The target is a gammaproteobacterial protein related to methylated-DNA-protein-cysteine methyltransferase, with this sequence: MFTVIGAIPRGKVASYGQVARLAGFPNYARKVGQLLKHLPPESTLPWYRVVNSQRRISFASDSDKFQEQKQRLEAEGVTFSGTNLIAKQCFWE

The starting design is an 84-residue minibinder: SKFDKKAFEKAVKALPEEAKKDPKVRKIIDKTLKKGAKAITKKDLKILDKFMDKQLKNAGKNKKAGYVAVAIFRLITIIALANQ

Computed backbone of the complex, before any changes:
């Protein structure tokens, strides 16, 4: 799982389900999301490149975590339609 | 894949003491260190998975439980890769 997330290219995103499948744990999509919320603060893992299958950030749009994830993705060139819809071309595969 | 024992030892060393104190988790860790990843059964992995789920359930109230869950998943991943 962590190797898969580290392989997501800058400027691309993947869904929790895609990460789980590529990691060899196809039933772990929800668990991937839970584990990513509990990374230590010193982690350099690009957790922000993982989003839901509807092409949206999973945090509430008025939350600090949403704004952090959105800012990091925009800094990498990820394009949003409206508040929280990530452009299809930004998906890794 | 071959068992990366050094990566497993490093992951165990980083594991919080609460996980090492659990008798079932400790038994699986010791078995892995003594006999390698191929000695680990599906039942053993289910025990680690259940422990991880328990920690995730508590992680909203206890940040340390979240860190424990992440550390346990790293152990599961190392074992699973070695057995592919």
């Amino acid at each position: 799982m962590f190797t898969v997330i580290g392989a997501i290219p800058r400027g691309k995103v993947a869904s929790y389900g895609q990460v789980a499948r590529l990691a060899g744990f196809p039933n772990y999509a929800r668990k991937v999301g839970q584990l990513l919320k509990h990374l230590p603060p010193e982690s350099t893992l690009p957790w922000y490149r993982v989003v839901n299958s509807q092409r949206r950030i999973s945090f509430a749009s008025d939350s600090d975590k949403f704004q952090e994830q959105k800012q990091r993705l925009e800094a990498e060139g990820v394009t949003f339609s409206g508040t929280n819809l990530i452009a299809k071309q930004c998906f890794w595969e | 894949s071959k068992f990366d024992k050094k990566a497993f030892e490093k992951a165990v060393k980083a594991l919080p003491e609460e996980a090492k104190k659990d008798p079932k988790v400790r038994k699986i860790i010791d078995k892995t260190l003594k006999k390698g990843a191929k000695a680990i059964t599906k039942k053993d992995l289910k025990i680690l998975d259940k422990f991880m789920d328990k920690q995730l359930k508590n992680a909203g109230k206890n940040k340390k439980a979240g860190y424990v869950a992440v550390a346990i998943f790293r152990l599961i991943t190392i074992i699973a890769l070695a057995n592919q």

The target site combines helical residues Phe2, Ala23, Lys31, Gln34, Leu35 and His38 with loop residues Gly24, Phe25, Tyr28, Leu39, Pro40 and Pro41. Binder helices 4 and 5 lie against it. All structures and binding outcomes here come from computation, not measurement.

## Trial 1: I29F/T32A/F73L

Binder Ile29 and Thr32, in helix 3, make no lasting target contact, while Phe73, in helix 5, rests against target Met1, Phe25, Tyr28 and Leu35. Given I29F/T32A/F73L, predicted binding drops. The variant has no reliable placement on the target. Leucine may fill the aromatic pocket poorly, although the helix 3 substitutions could also contribute.

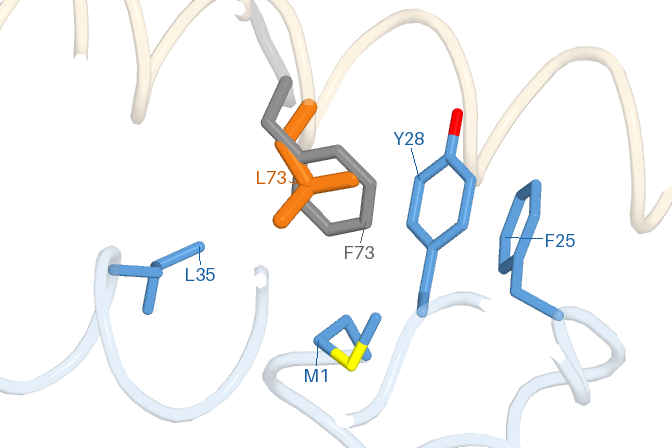
F73L beside target Met1, Phe25, Tyr28 and Leu35, with the old side chain gray, the new one orange and target residues blue. Dashes in these pictures mark polar contacts in a single prediction; some don't hold up in repeat predictions, and the text doesn't count them.

## Trial 2: G66F/V70F/F73Y

In binder helix 5, Gly66 grazes target His38, Val70 nestles among Phe2, Leu35, His38 and Leu39, and Phe73 occupies its pocket. Carrying G66F/V70F/F73Y, the binder is expected to attach much less firmly. Its position becomes uncertain. Rings replacing glycine and valine may crowd the interface, and tyrosine brings a hydroxyl into nonpolar surroundings.

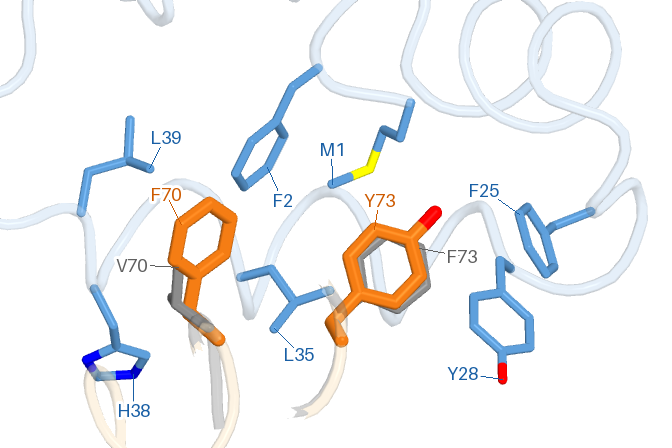
V70F and F73Y, laid onto the earlier pose, near target Phe2, Phe25, Tyr28, Leu35 and His38.

## Trial 3: M52G

Binder Met52, in helix 4, lies against target Tyr28, Lys31 and Leu35. The M52G variant is predicted to be a weaker binder than the current lead, still the starting design. No dependable arrangement emerges. Glycine removes the nonpolar side chain and favors helices poorly, and either effect could explain the loss.

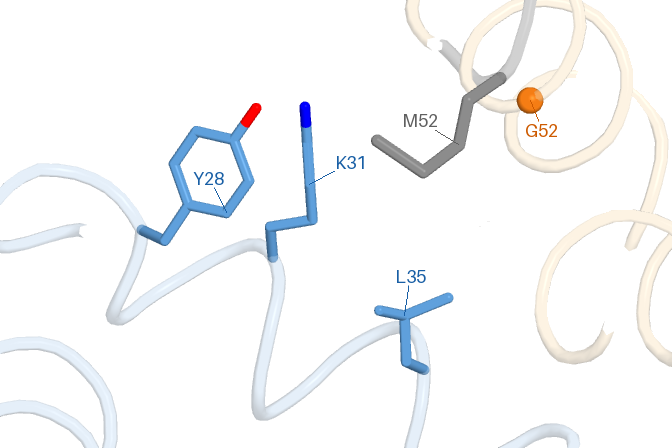
M52G beside target Tyr28, Lys31 and Leu35.

## Trial 4: D49L/D53Y/V70W

Binder Asp49 and Asp53, in helix 4, form salt bridges with target Lys31, and Asp49 also hydrogen-bonds to Tyr28. Val70 sits by target Leu35 and its neighbors. With D49L/D53Y/V70W, the modelled interaction suffers greatly. The new contacts cannot be assigned. Lysine loses its acidic partners and tryptophan may overfill valine's space, but these effects are inseparable here.

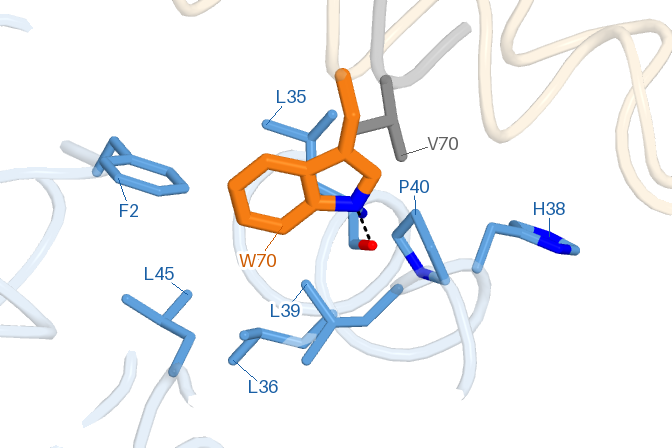
V70W among target Phe2, Leu35, His38 and Leu39.

## Trial 5: M52A/V70I/F73N

Binder Met52, Val70 and Phe73 converge on target Leu35. The prediction for M52A/V70I/F73N is a severe impairment. The binder finds no convincing placement. Alanine and asparagine probably strip away too much nonpolar surface, leaving the modest change to isoleucine impossible to judge.

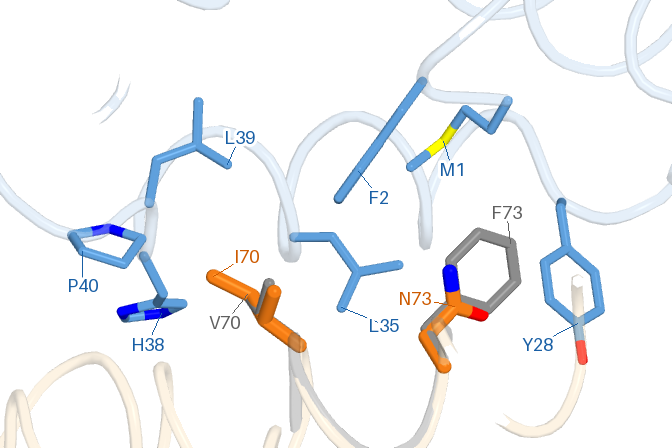
V70I and F73N, laid onto the earlier pose, near target Phe2, Tyr28, Leu35 and His38.

## Trial 6: P23K/D49E/L81A

Binder Pro23 in helix 3 and Leu81 in helix 5 lack persistent target contacts, whereas Asp49 engages target Tyr28 and Lys31. Once P23K/D49E/L81A is made, the binder is predicted to grip more tightly, and this variant becomes the current lead.

Glu49 keeps the hydrogen bond and salt bridge and also leans against Tyr28. Binder Thr77 now meets target Phe25, while Lys23 and Ala81 stay out of contact. Glutamate's extra methylene plausibly adds packing without sacrificing charge, though the other substitutions may help by adjusting the helices.

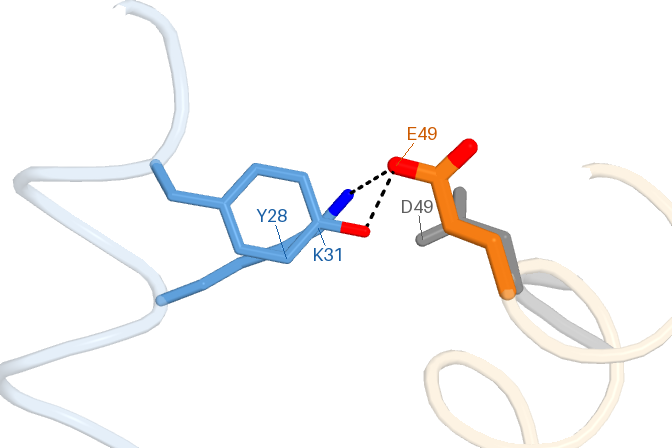
D49E beside target Tyr28 and Lys31.

## Trial 7: D53Y/Y67L/A69L

Binder Asp53 pairs with target Lys31. In helix 5, Tyr67 lies on target Pro40 and Pro41, and Ala69 brushes Leu35. Given D53Y/Y67L/A69L, computed binding drops steeply. The complex is poorly defined. Losing a salt bridge, removing a ring from the prolines and crowding Leu35 are all possible causes.

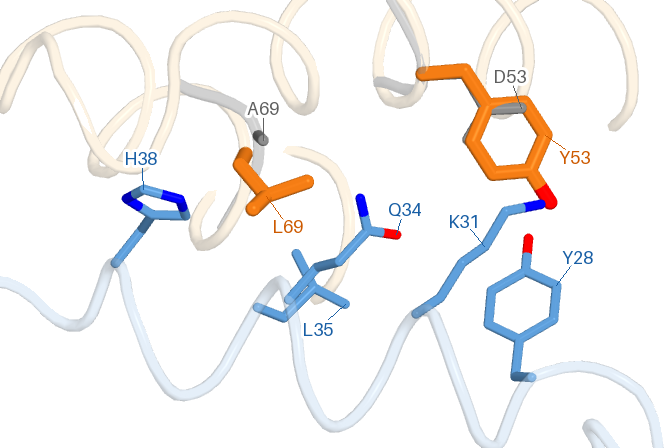
D53Y and A69L, laid onto the earlier pose, near target Lys31, Gln34 and Leu35.

## Trial 8: E49W/A59H/Y67F

Binder Glu49 holds target Tyr28 and Lys31, Ala59 in helix 4 touches His38, and Tyr67 covers the prolines. Carrying E49W/A59H/Y67F, the binder is predicted to attach far less firmly. No trustworthy pose results. Tryptophan cannot replace glutamate's charge, and histidine may be too large at 59. Tyr67's lost hydroxyl cannot be assessed separately.

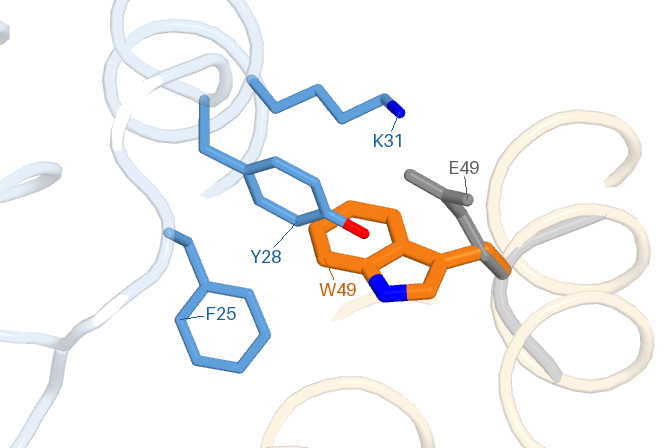
E49W, laid onto the earlier pose, near target Phe25, Tyr28 and Lys31.

## Trial 9: G66N/V70A/A80G

Binder Gly66 skims target His38, Val70 contacts Leu35 and His38, and Ala80, in helix 5, meets Phe25. Relative to the current lead, G66N/V70A/A80G is modelled as much the weaker binder. Its placement is unresolved. Trimming positions 70 and 80 probably costs packing, while asparagine may intrude near His38.

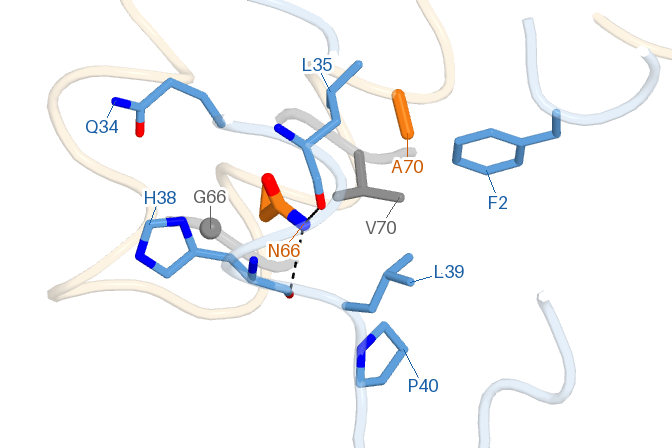
V70A and G66N near target Phe2, Gln34, Leu35 and His38.

## Trial 10: F73L

Binder Phe73 sits among target Met1, Phe25, Tyr28 and Leu35. With F73L alone, the predicted interaction suffers badly. The binder no longer settles reliably on the site. Leucine is also hydrophobic, so the pocket appears to need phenylalanine's size and flat ring. This substitution could also account for the loss in trial 1.

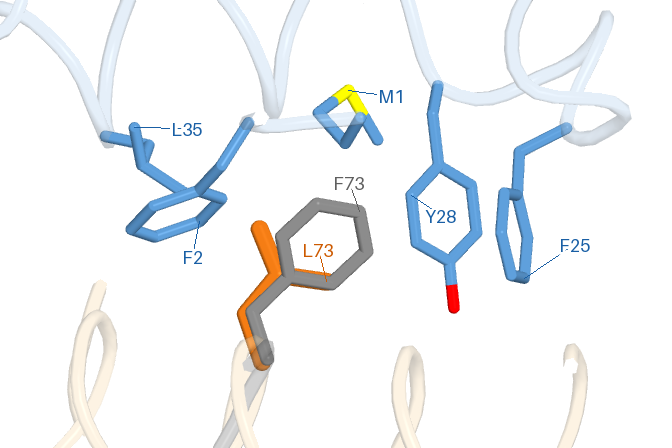
F73L among target Met1, Phe2, Phe25, Tyr28 and Leu35.

## Trial 11: D53W

Binder Asp53 forms a salt bridge with target Lys31. For D53W, the computed result is a large impairment. The new side chain's contacts are uncertain. Lost charge, added bulk or both may be responsible, consistent with the earlier variants carrying tyrosine here.

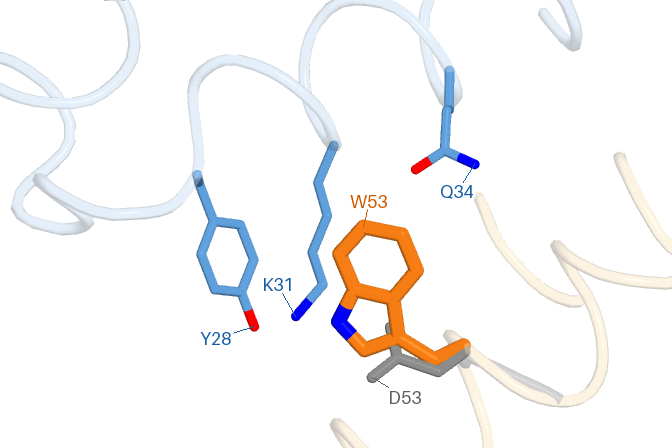
D53W, laid onto the earlier pose, near target Tyr28, Lys31 and Gln34.

## Trial 12: I76M

Binder Ile76, in helix 5, rests on target Phe25. Once I76M is made, the binder is expected to grip far more tightly, and the variant becomes the current lead.

Met76 retains Phe25 and reaches Tyr28 as well. Its longer, unbranched side chain probably follows the aromatic faces better than isoleucine can. As the only substitution, it accounts for the gain.

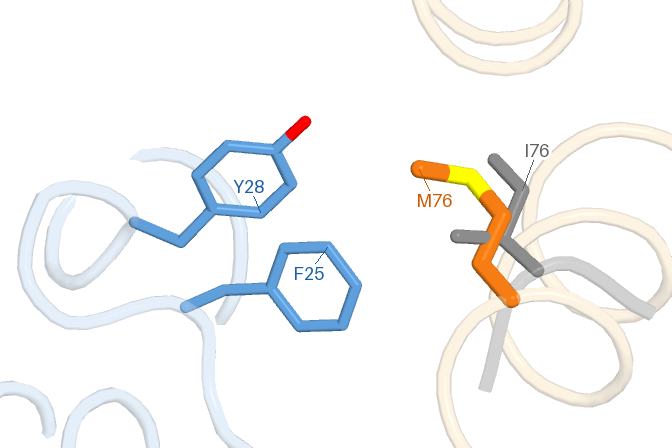
I76M beside target Phe25 and Tyr28.

## Trial 13: F73R/A80Y/Q84Y

Binder Phe73 contacts target Phe25, Tyr28 and Leu35, Ala80 touches Phe25, and terminal Gln84 grazes Ala23 and Gly24. Given F73R/A80Y/Q84Y, predicted binding drops sharply. The binder's orientation is in doubt. Placing a charge in the hydrophobic pocket is a likely cause, though the tyrosines may contribute.

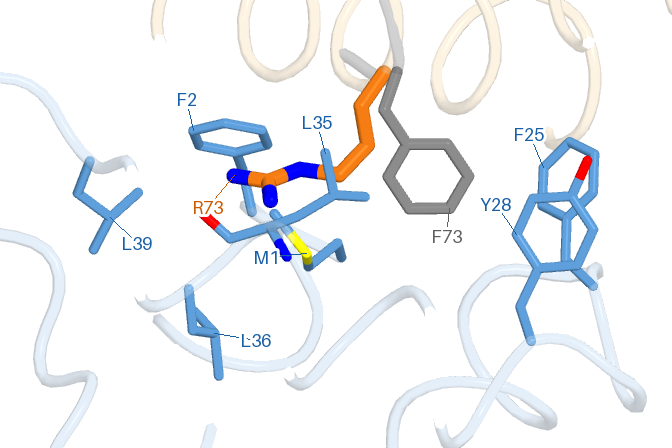
F73R, laid onto the earlier pose, near target Phe25, Tyr28 and Leu35.

## Trial 14: E49D/M52Q/M76I

Binder Glu49, Met52 and Met76 all lie against target Tyr28. Glu49 and Met52 also meet Lys31, Met52 touches Leu35, and Met76 touches Phe25. Carrying E49D/M52Q/M76I, the binder is predicted to attach much less firmly.

Asp49 keeps the hydrogen bond and salt bridge, and Ile76 keeps Phe25, but neither presses on Tyr28. Gln52 trades methionine's packing for a hydrogen bond to Lys31, which binder Leu56 now also touches. The polar contacts seem unable to compensate for uncovering Tyr28, and trial 12 suggests that M76I alone is costly.

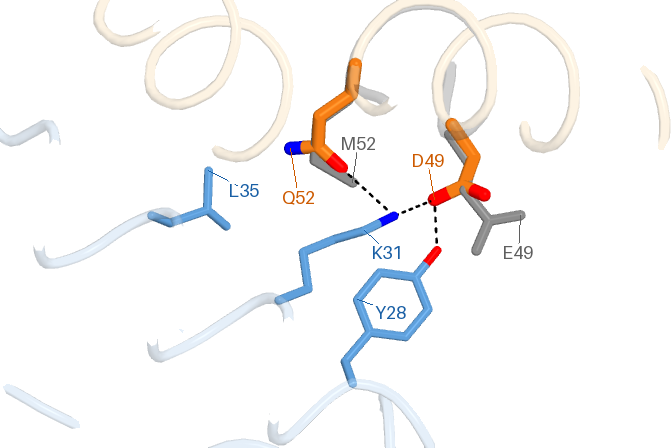
M52Q and E49D beside target Tyr28, Lys31 and Leu35.

## Trial 15: A80M

Binder Ala80 touches target Phe25. The A80M variant is predicted to be neither appreciably stronger nor weaker than the current lead, which is retained. Met80 contacts Gly24 as well as Phe25. This edge of the site apparently has room for a longer side chain but offers little in return.

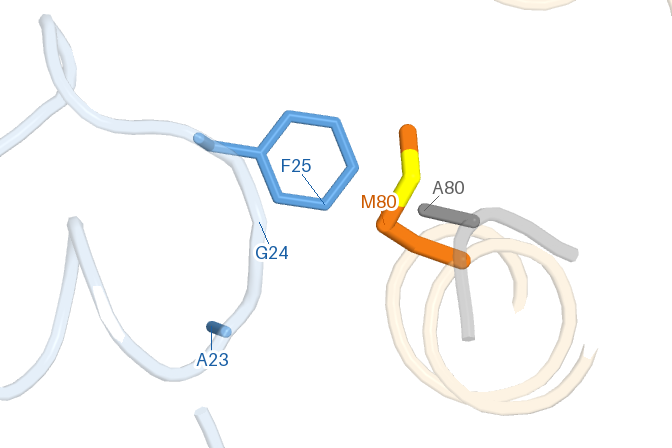
A80M beside target Ala23, Gly24 and Phe25.

## Trial 16: V70L/F73Y/R74V

Binder Val70 contacts target Phe2, Leu35 and His38, Phe73 contacts Phe25, Tyr28 and Leu35, and neighboring Arg74 brushes Phe2. With V70L/F73Y/R74V, the modelled interaction suffers.

Leu70 adds target Leu39, Val74 settles against Phe2, and Tyr73 gains Met1 but loses Phe25. Binder Tyr67 also loses Leu39 and Pro41. The new side chains may shift helix 5, so that local gains cost contacts elsewhere.

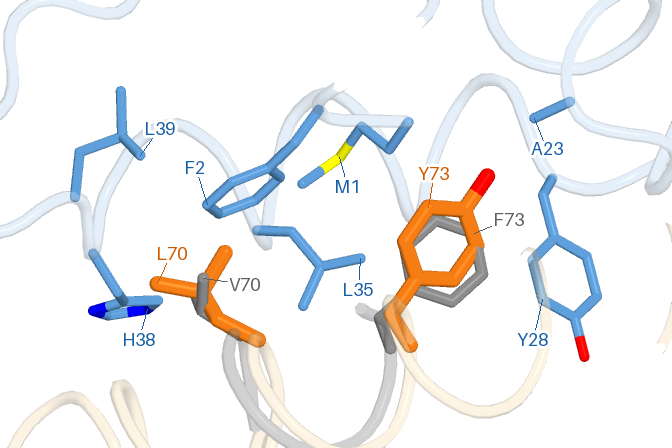
F73Y and V70L near target Met1, Phe2, Tyr28, Leu35, His38 and Leu39.

## The final design

The best design comes from trial 12 and carries P23K/D49E/I76M/L81A. It has a confidently modelled interface and is predicted to bind far better than the start. Its sequence is: SKFDKKAFEKAVKALPEEAKKDKKVRKIIDKTLKKGAKAITKKDLKILEKFMDKQLKNAGKNKKAGYVAVAIFRLMTIIAAANQ

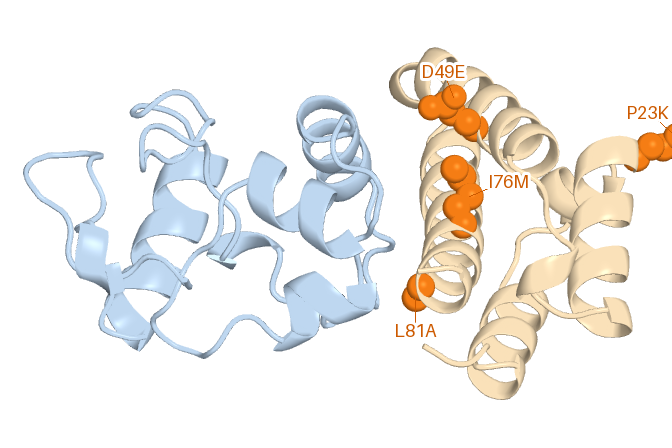
The final complex, with the target pale blue, the binder pale orange and side chains that differ from the start shown as orange spheres.

The predictions favor close nonpolar packing around target Phe25, Tyr28 and Leu35. Single substitutions support phenylalanine at binder position 73 and methionine at 52 and 76. Beside this core, they favor acids facing target Lys31: aspartate at 53 and, less certainly, glutamate at 49, which also lies against Tyr28.

The favored design completes the interface with binder Leu56 on target Leu35, Ala59 on His38, Val70 among Phe2, Leu35 and His38, Tyr67 over Leu39 and the prolines, and Thr77 on Phe25. None of these is tested alone. Position 80 accepts alanine or methionine.

The predictions disfavor replacing Phe73, shortening the methionines and exchanging the acids for bulky uncharged residues. Aromatic rings at 70 also look unpromising, though they appear only alongside other substitutions.